# Reshaping a minibinder against a Halomonas cupin

The binder covered a patch of strands and adjoining loops on a cupin domain-containing protein from Halomonas, where small hydrophobic side chains lay among polar and acidic ones. The starting design was a helical minibinder of 94 residues. All structures and outcomes here are a model's predictions, plausible but never checked by experiment.

Target: MKNKILGKINRLDELPVYSPPGHSGTTNRRLVLAEEAEDFEMVHGSIAPGGEAEEHCHPDSYQAIYVLSGLAQVRLNGTDDYCCQAGDTINIPKGVKHFVKSVGETNLEMIIVYSPPISRQGA

Starting binder: MSEALRRRREALARSLARSLREGEPLAEAHKNLLQSLYVEAMRAEGLPPKVLSDEELEEIYEAALRERGLKLPGEESPEEFIGRIKEIIRRLFR

Modelled complex:
């Protein structure tokens, strides 16, 4: 049997950490790899208080963010800032510029989904 | 809130209280605490919170400065101090 695909469990504290360029105070861990799911990838993101992801967009991918804890300042669509907290979802269509800053006293903790993956083949 | 997070908040609250007693400028870490307390206060009132501007954070701090030294008998607990800050926030933003 060639190319067998198996389910697995990831333990968050065992996953590799990376920090994206243009992000300050940010610690990311890949939860679902582009190679695994093909159509999406999923990331756990943590941003220390005062840290930010500089304004950017993803021209070819939809991004969704679910806030686990902490407080986020979110700027979308060139509109006024939003305050997002645990339980909120931030939906970012392809090409939409967005800015995210950790503004609470604790780390902003998030689940981030990209579809299609941004990390495939050199992202 | 976990015990570790509660202890961290309490330490930050003591630091903010010290800054108020000494009349020091509002520090960045204290701004983050004030933003969190604001969100909690608005949510308890059923009001939608926003991200406060630096000017709005300074308004909370200035109001708290006007009240420094009013609490005299011994050191106030972090919980009591946080409650006072939330009351200031409610007066300014409700």
């Amino acid at each position: 049997m060639k190319n067998k695909i198996l389910g697995k469990i990831n333990r968050l504290d065992e996953l590799p950490v990376y920090s994206p360029p243009g992000h300050s105070g940010t610690t990311n861990r890949r939860l679902v790899l582009a190679e695994e799911a093909e159509d999406f990838e999923m990331v756990h993101g943590s941003i220390a208080p005062g840290g930010e992801a500089e304004e950017h967009c993803h021209p070819d991918s939809y991004q969704a963010i679910y806030v686990l804890s902490g407080l986020a300042q979110v700027r979308l669509n060139g509109t006024d800032d939003y305050c997002c907290q645990a339980g909120d979802t931030i939906n970012i269509p392809k090409g939409v510029k967005h800015f995210v800053k950790s503004v609470g006293e604790t780390n902003l903790e998030m689940i981030i989904v990209y579809s299609p993956p941004i990390s495939r083949q050199g992202a | 809130m976990s015990e570790a997070l509660r202890r961290r908040r309490e330490a930050l609250a003591r630091s903010l209280a010290r800054s108020l007693r000494e009349g020091e400028p509002l520090a960045e870490a204290h701004k983050n605490l004030l933003q969190s307390l604001y969100v909690e206060a608005m949510r308890a009132e059923g009001l939608p919170p926003k991200v406060l501007s630096d000017e709005e954070l300074e308004e909370i701090y200035e109001a708290a400065l006007r009240e420094r030294g009013l609490k005299l008998p011994g050191e106030e607990s972090p919980e009591e101090f946080i409650g006072r800050i939330k009351e200031i926030i409610r007066r300014l933003f409700r």

Each candidate was made from, and compared with, the best design so far, its parent. Swaps always refer to the binder.

## L33Y/Q35V/E40K

On binder helix 2, Leu33 grazed target Glu105, Gln35 rested on Val103, and Glu40 sat near Glu105's like charge. Given L33Y/Q35V/E40K, the candidate was expected to fall far short of the parent. It had no reliable placement, so the cause was unclear, although Lys40 had looked electrostatically sensible.

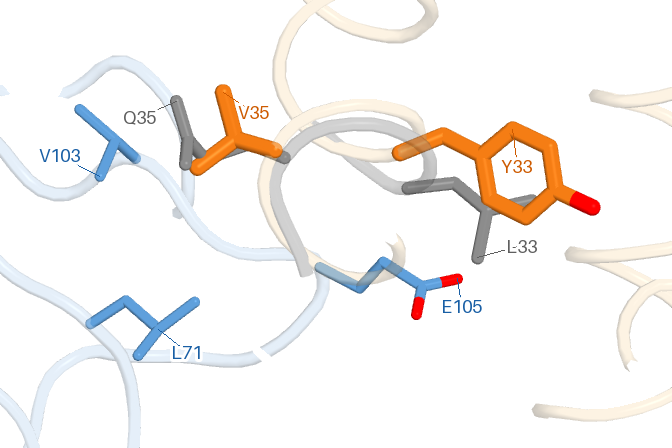
Q35V and L33Y by target Leu71, Val103 and Glu105, with old side chains gray, new ones orange and target residues blue. The close-ups each come from a single predicted structure, whose polar contacts are dashed; some don't hold up in repeat predictions, and the text doesn't count them.

## L5Q/L65K

Binder Leu5, on helix 1, brushed target Thr106; Leu65, on helix 3, made no lasting contact. The forecast for L5Q/L65K was improved binding, and this became the parent. Gln5 settled against Thr106, plausibly a good polar match, while Lys65 stayed clear of the target.

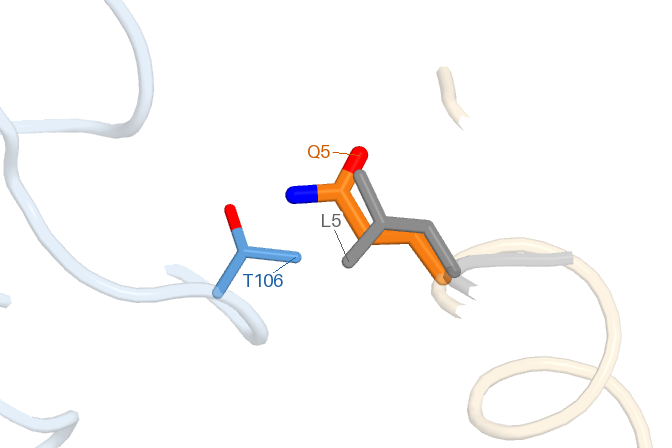
L5Q beside target Thr106.

## R9Y

Binder Arg9, on helix 1, lay against target Glu105 and formed a salt bridge with it. With R9Y, predicted binding dropped sharply. Tyr9 only skimmed Glu105, and Gln5 lost its hold on Thr106. A neutral ring cannot replace the charge pair, which probably anchored this helix.

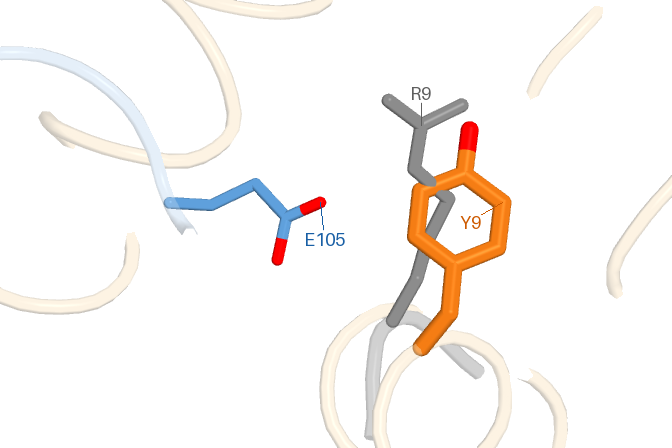
R9Y beside target Glu105.

## E40R/R43Q/V51Y

Binder Glu40 neighbored target Glu105, Arg43 on helix 2 hydrogen-bonded to Gln85, and the loop residue Val51 lay on Gln73 and Cys83. When E40R/R43Q/V51Y was applied, computed binding fell steeply. No dependable pose emerged. Tyrosine may have crowded the valine's site, but no swap could be singled out.

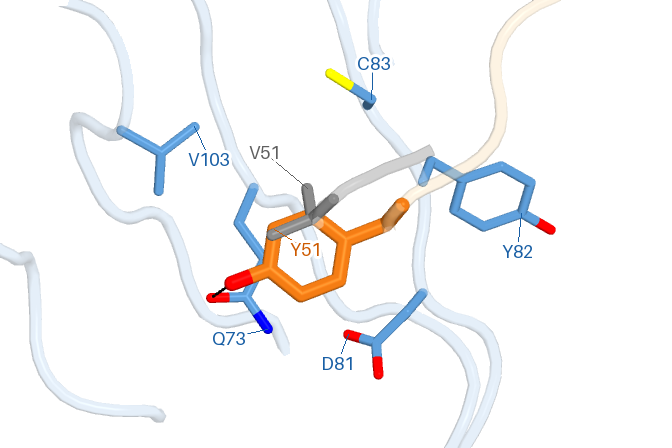
V51Y among target Gln73, Asp81, Tyr82, Cys83 and Val103.

## Q5L

Binder Gln5 rested on target Thr106. With Q5L included, the candidate was predicted to underperform the parent. The restored leucine also lay against Thr106, so polarity probably mattered more than touch alone. Because Lys65 remained, this reversal credited Gln5 with at least part of the earlier gain.

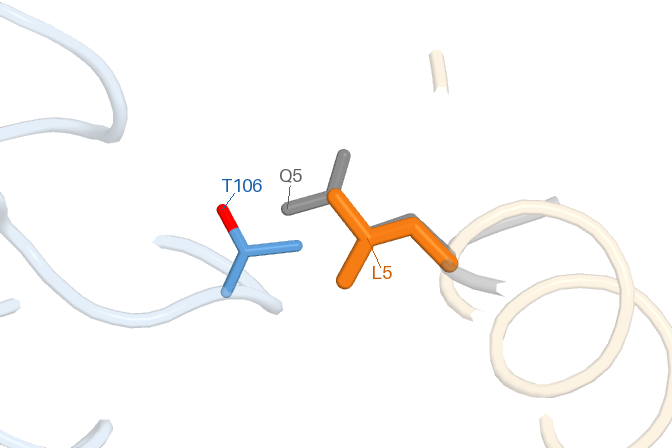
Q5L beside target Thr106.

## M1P/V39W

The binder's terminal Met1 grazed target Glu105, and Val39 on helix 2 met Leu71. Set against the parent, M1P/V39W was far inferior in modelled binding. Pro1 kept no regular contact, while Trp39 spread across Leu71, Cys83, Cys84 and Gln85. Wider coverage did not pay, perhaps because the ring was too bulky here.

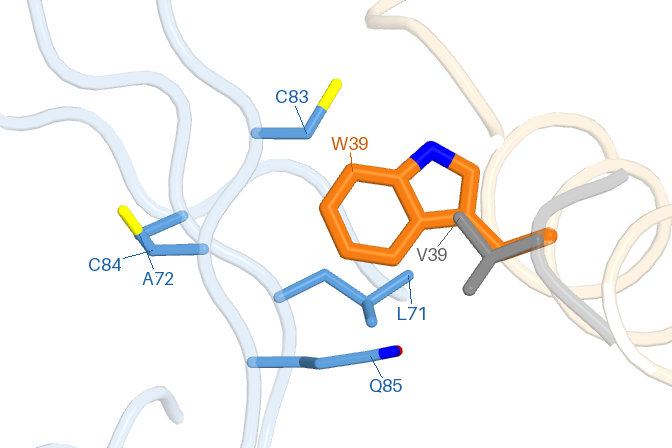
V39W by target Leu71, Cys83, Cys84 and Gln85.

## N32L

Binder Asn32, on helix 2, leaned on target Val103 and Gly104. Given N32L, the candidate was expected to surpass the parent, and it was carried forward. Leu32 kept those contacts and reached target Pro49. This nonpolar loop surface probably suited leucine better than an amide, which is costly to strip of water.

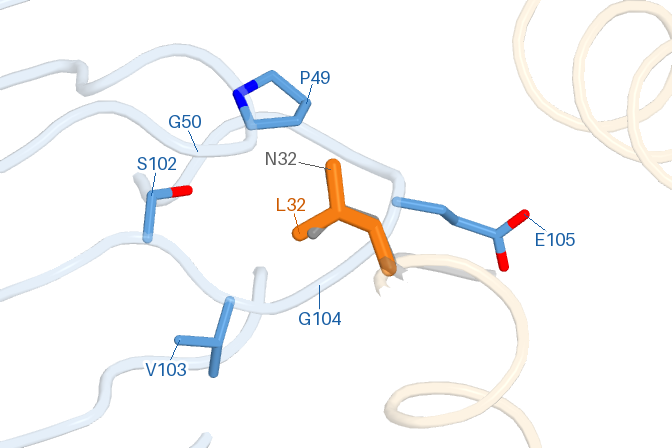
N32L by target Pro49, Val103 and Gly104.

## Q5R/L32K/L33I

Binder Gln5 met target Thr106, Leu32 covered Pro49, Val103 and Gly104, and Leu33 brushed Glu105. The forecast for Q5R/L32K/L33I was severe impairment. The model could not place this candidate with confidence. Putting a charge on Leu32's nonpolar site was one suspect, losing Gln5 another.

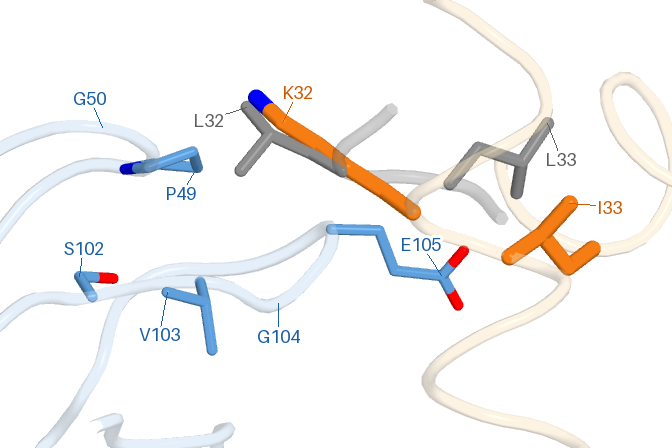
L32K and L33I by target Pro49, Val103, Gly104 and Glu105.

## S2T/A27S/L57K

Binder Ser2 and Ala27, in loops, and Leu57, on helix 3, had no persistent contact with the target. With S2T/A27S/L57K, predicted binding rose, making this the new parent. The replacements also stayed off the target, so contacts did not explain the gain.

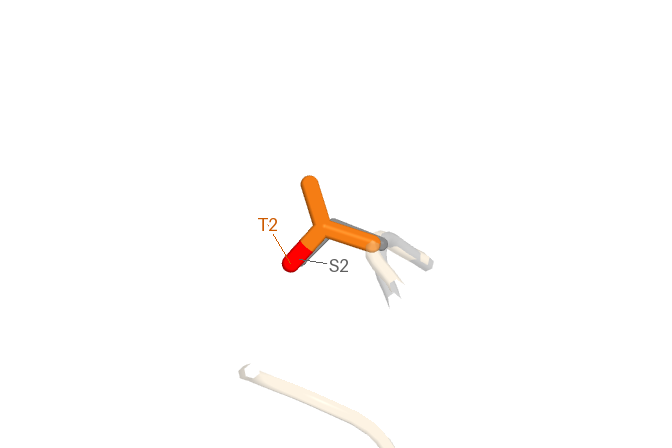
S2T, with no target residue near enough to draw.

## R9E/V51S

Binder Arg9 paired with target Glu105, and Val51 sat on Gln73 and Cys83. Once R9E/V51S was applied, computed binding plunged. No trustworthy pose remained. Glu9 would likely repel the old salt-bridge partner, and serine offers less nonpolar surface than valine; either could have hurt.

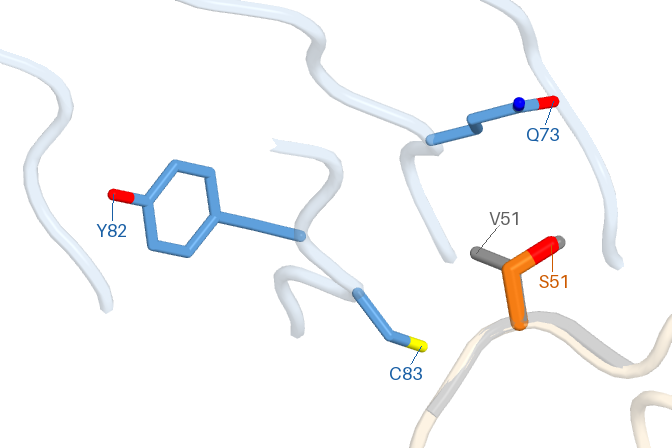
V51S by target Gln73, Tyr82 and Cys83, with the candidate laid onto the earlier design's pose.

## Q35V

Binder Gln35 lay against target Val103. Carrying Q35V alone, the candidate was predicted to bind less well than the parent. Val35 still met Val103, and elsewhere binder Ser36 gained a hydrogen bond to Glu105, while binder Pro49 and Val51 reached target Cys83 and Asp81, respectively. These contacts did not explain the loss, though valine's branching near the backbone generally suits helices poorly.

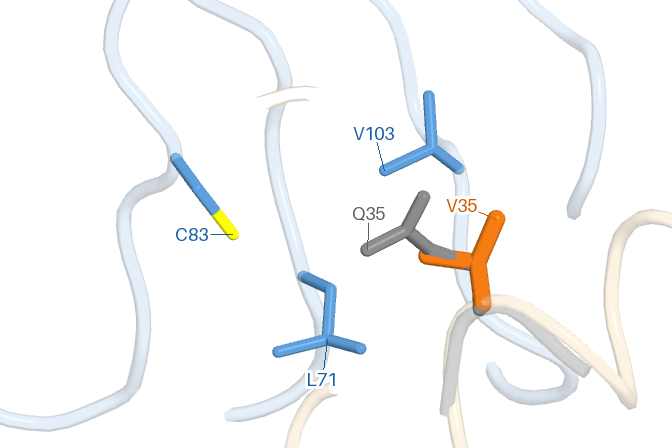
Q35V by target Leu71, Cys83 and Val103.

## L33I/S36D/R43I

Binder Leu33 skimmed target Glu105, Ser36 on helix 2 nestled against that residue and hydrogen-bonded to its backbone, and Arg43 bonded to Gln85. Compared with the parent, L33I/S36D/R43I was far weaker in modelled binding. Ile33 still skimmed Glu105, and Ile43 merely leaned on Gln85. Asp36 kept the backbone bond but brought negative charge beside Glu105. Repulsion may explain why the pose shifted, costing Arg9 its salt bridge and Leu32 its contact with Val103.

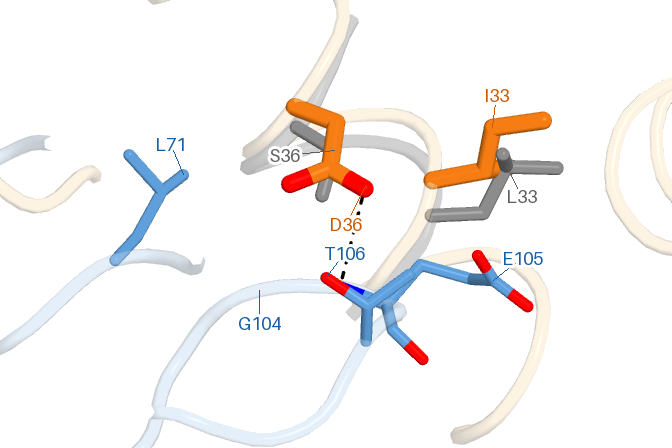
S36D and L33I by target Gly104, Glu105 and Thr106.

## K50E

The binder's loop residue Lys50 brushed target Cys83. Given K50E, the candidate was expected to trail the parent badly. Glu50 brushed Cys83 too, and binder Pro49 came to rest there. The contacts offered no explanation; longer-range repulsion from the target's acidic residues was one possibility.

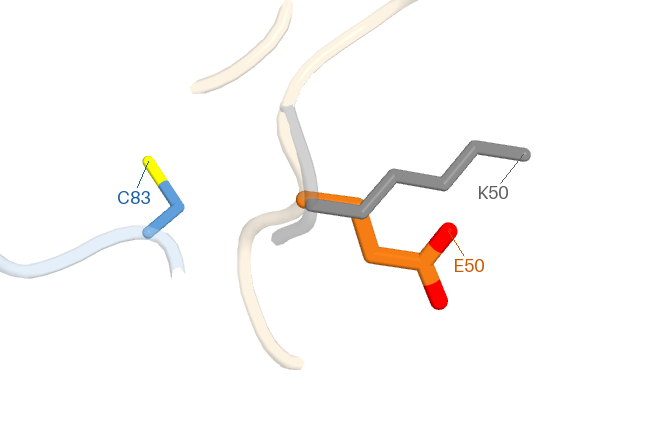
K50E beside target Cys83.

## R43Q/V51I

Binder Arg43 hydrogen-bonded to target Gln85, and Val51 covered Gln73 and Cys83. The forecast for R43Q/V51I was a wash, so the parent stayed. Gln43 only grazed Gln85, Ile51 kept valine's partners, and Glu40 no longer sat close to Glu105. The hydrogen bond seemed dispensable, unless other changes compensated.

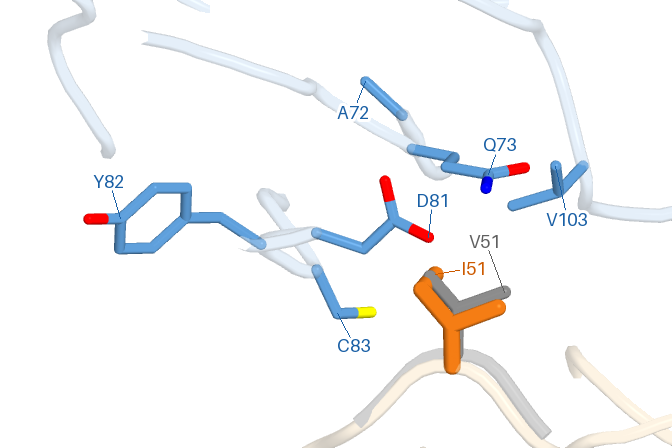
V51I by target Gln73, Cys83 and Val103.

## L32R/Q35L/V51W

Binder Leu32 spanned target Pro49, Gly50, Val103 and Gly104; Gln35 met Val103, and Val51 met Gln73 and Cys83. With L32R/Q35L/V51W, predicted binding fell a long way. Arg32 lost Gly50, Leu35 added Leu71, and Trp51 left Cys83 for Asp81, Tyr82 and Val103 while keeping Gln73. Charge on a nonpolar patch and an oversized ring were both plausible causes.

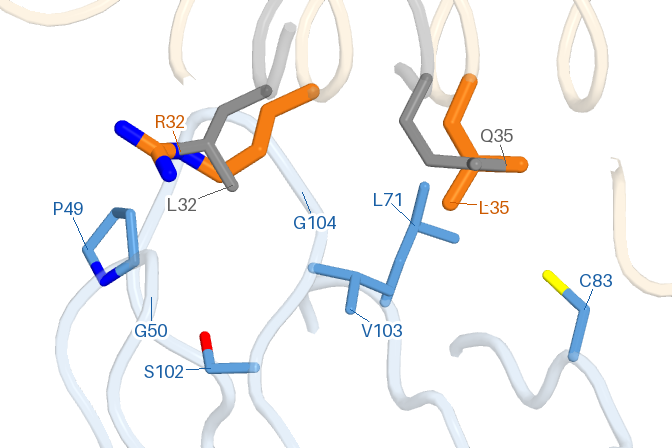
L32R and Q35L by target Pro49, Gly50, Leu71, Val103 and Gly104.

## M1I/L32Q/Q35A

Binder Met1 grazed target Glu105 and Thr106, while Leu32 and Gln35 shared Val103. When M1I/L32Q/Q35A was applied, computed binding declined sharply. Ile1 lost touch, Gln32 held only Pro49 and Gly104, and Ala35 scarcely reached Leu71 and Val103. Uncovering Val103 probably contributed.

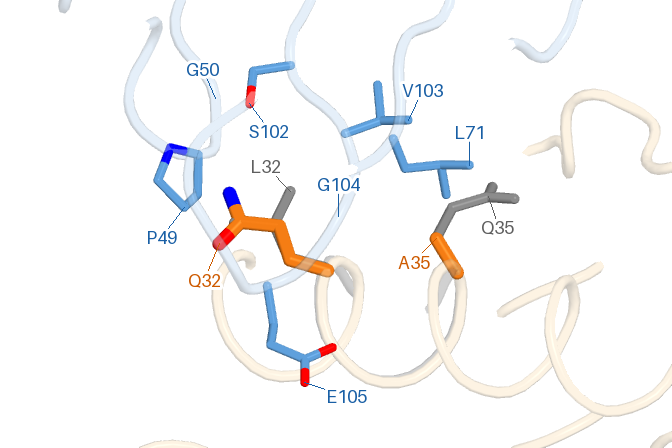
L32Q and Q35A by target Pro49, Leu71, Val103 and Gly104.

## Q5T/V39L

Binder Gln5 lay on target Thr106, and Val39 on Leu71. With Q5T/V39L included, the candidate was predicted to lag far behind the parent. The shorter Thr5 hardly reached Thr106, Leu39 extended to Cys83, and Arg9 no longer lay snugly against Glu105. Helix 1 may have loosened, or the larger residue at 39 may have fitted poorly.

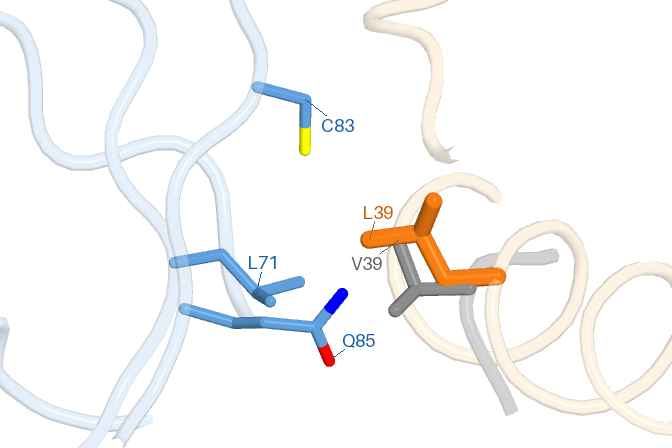
V39L by target Leu71, Cys83 and Gln85.

## S36L

Binder Ser36 sat against target Glu105, hydrogen-bonded to its backbone. Set against the parent, S36L was far inferior in modelled binding. No convincing pose was found. Leucine lacks the hydroxyl and probably needed more room than this close approach allowed.

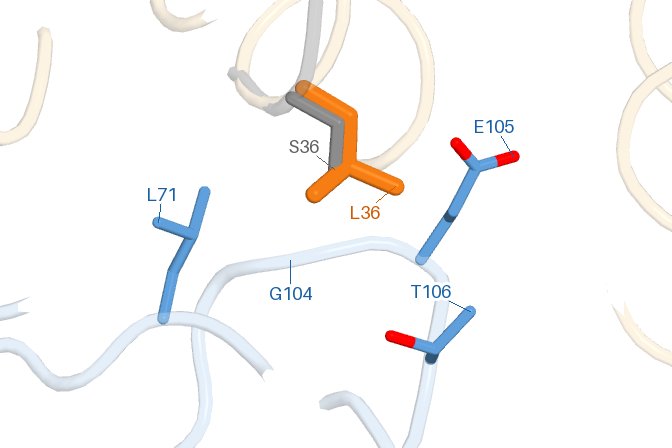
S36L by target Leu71, Gly104, Glu105 and Thr106, with the candidate laid onto the earlier design's pose.

## The final design

The best design carried S2T/L5Q/A27S/N32L/L57K/L65K. It was predicted to bind far better than the start, with a confidently modelled interface.

Final binder: MTEAQRRRREALARSLARSLREGEPLSEAHKLLLQSLYVEAMRAEGLPPKVLSDEEKEEIYEAAKRERGLKLPGEESPEEFIGRIKEIIRRLFR

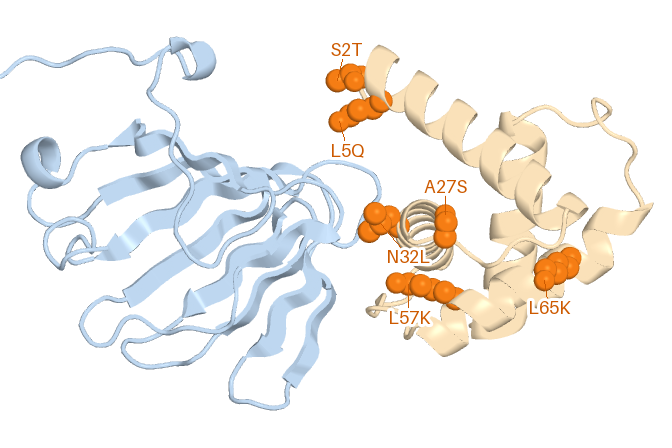
The final complex, with the target pale blue, the binder pale orange and side chains changed from the start as orange spheres.

## What this target wants

The predictions favored a binder that gripped the target's loop from Val103 to Thr106. Single swaps gave the clearest support: arginine at binder position 9 to pair with Glu105, a small serine at 36 to bond to its backbone, a long polar glutamine at 5 against Thr106, and hydrophobic leucine at 32 over Pro49, Gly50, Val103 and Gly104. Glutamine was preferred at 35, on Val103, and lysine over glutamate at 50.

Combined swaps suggested, less firmly, keeping compact nonpolar side chains at the other contacts: valine at 39 on Leu71, and valine or isoleucine at 51 on Gln73 and Cys83. Arg43's bond to Gln85 appeared less important.

The predictions argued against new acidic residues near Glu105, polar or charged residues at 32, bulk at 36, and aromatic rings at 39 or 51. Making position 40 positive never helped, though it was tried only alongside other swaps. Touching more of the target did not by itself improve predicted binding.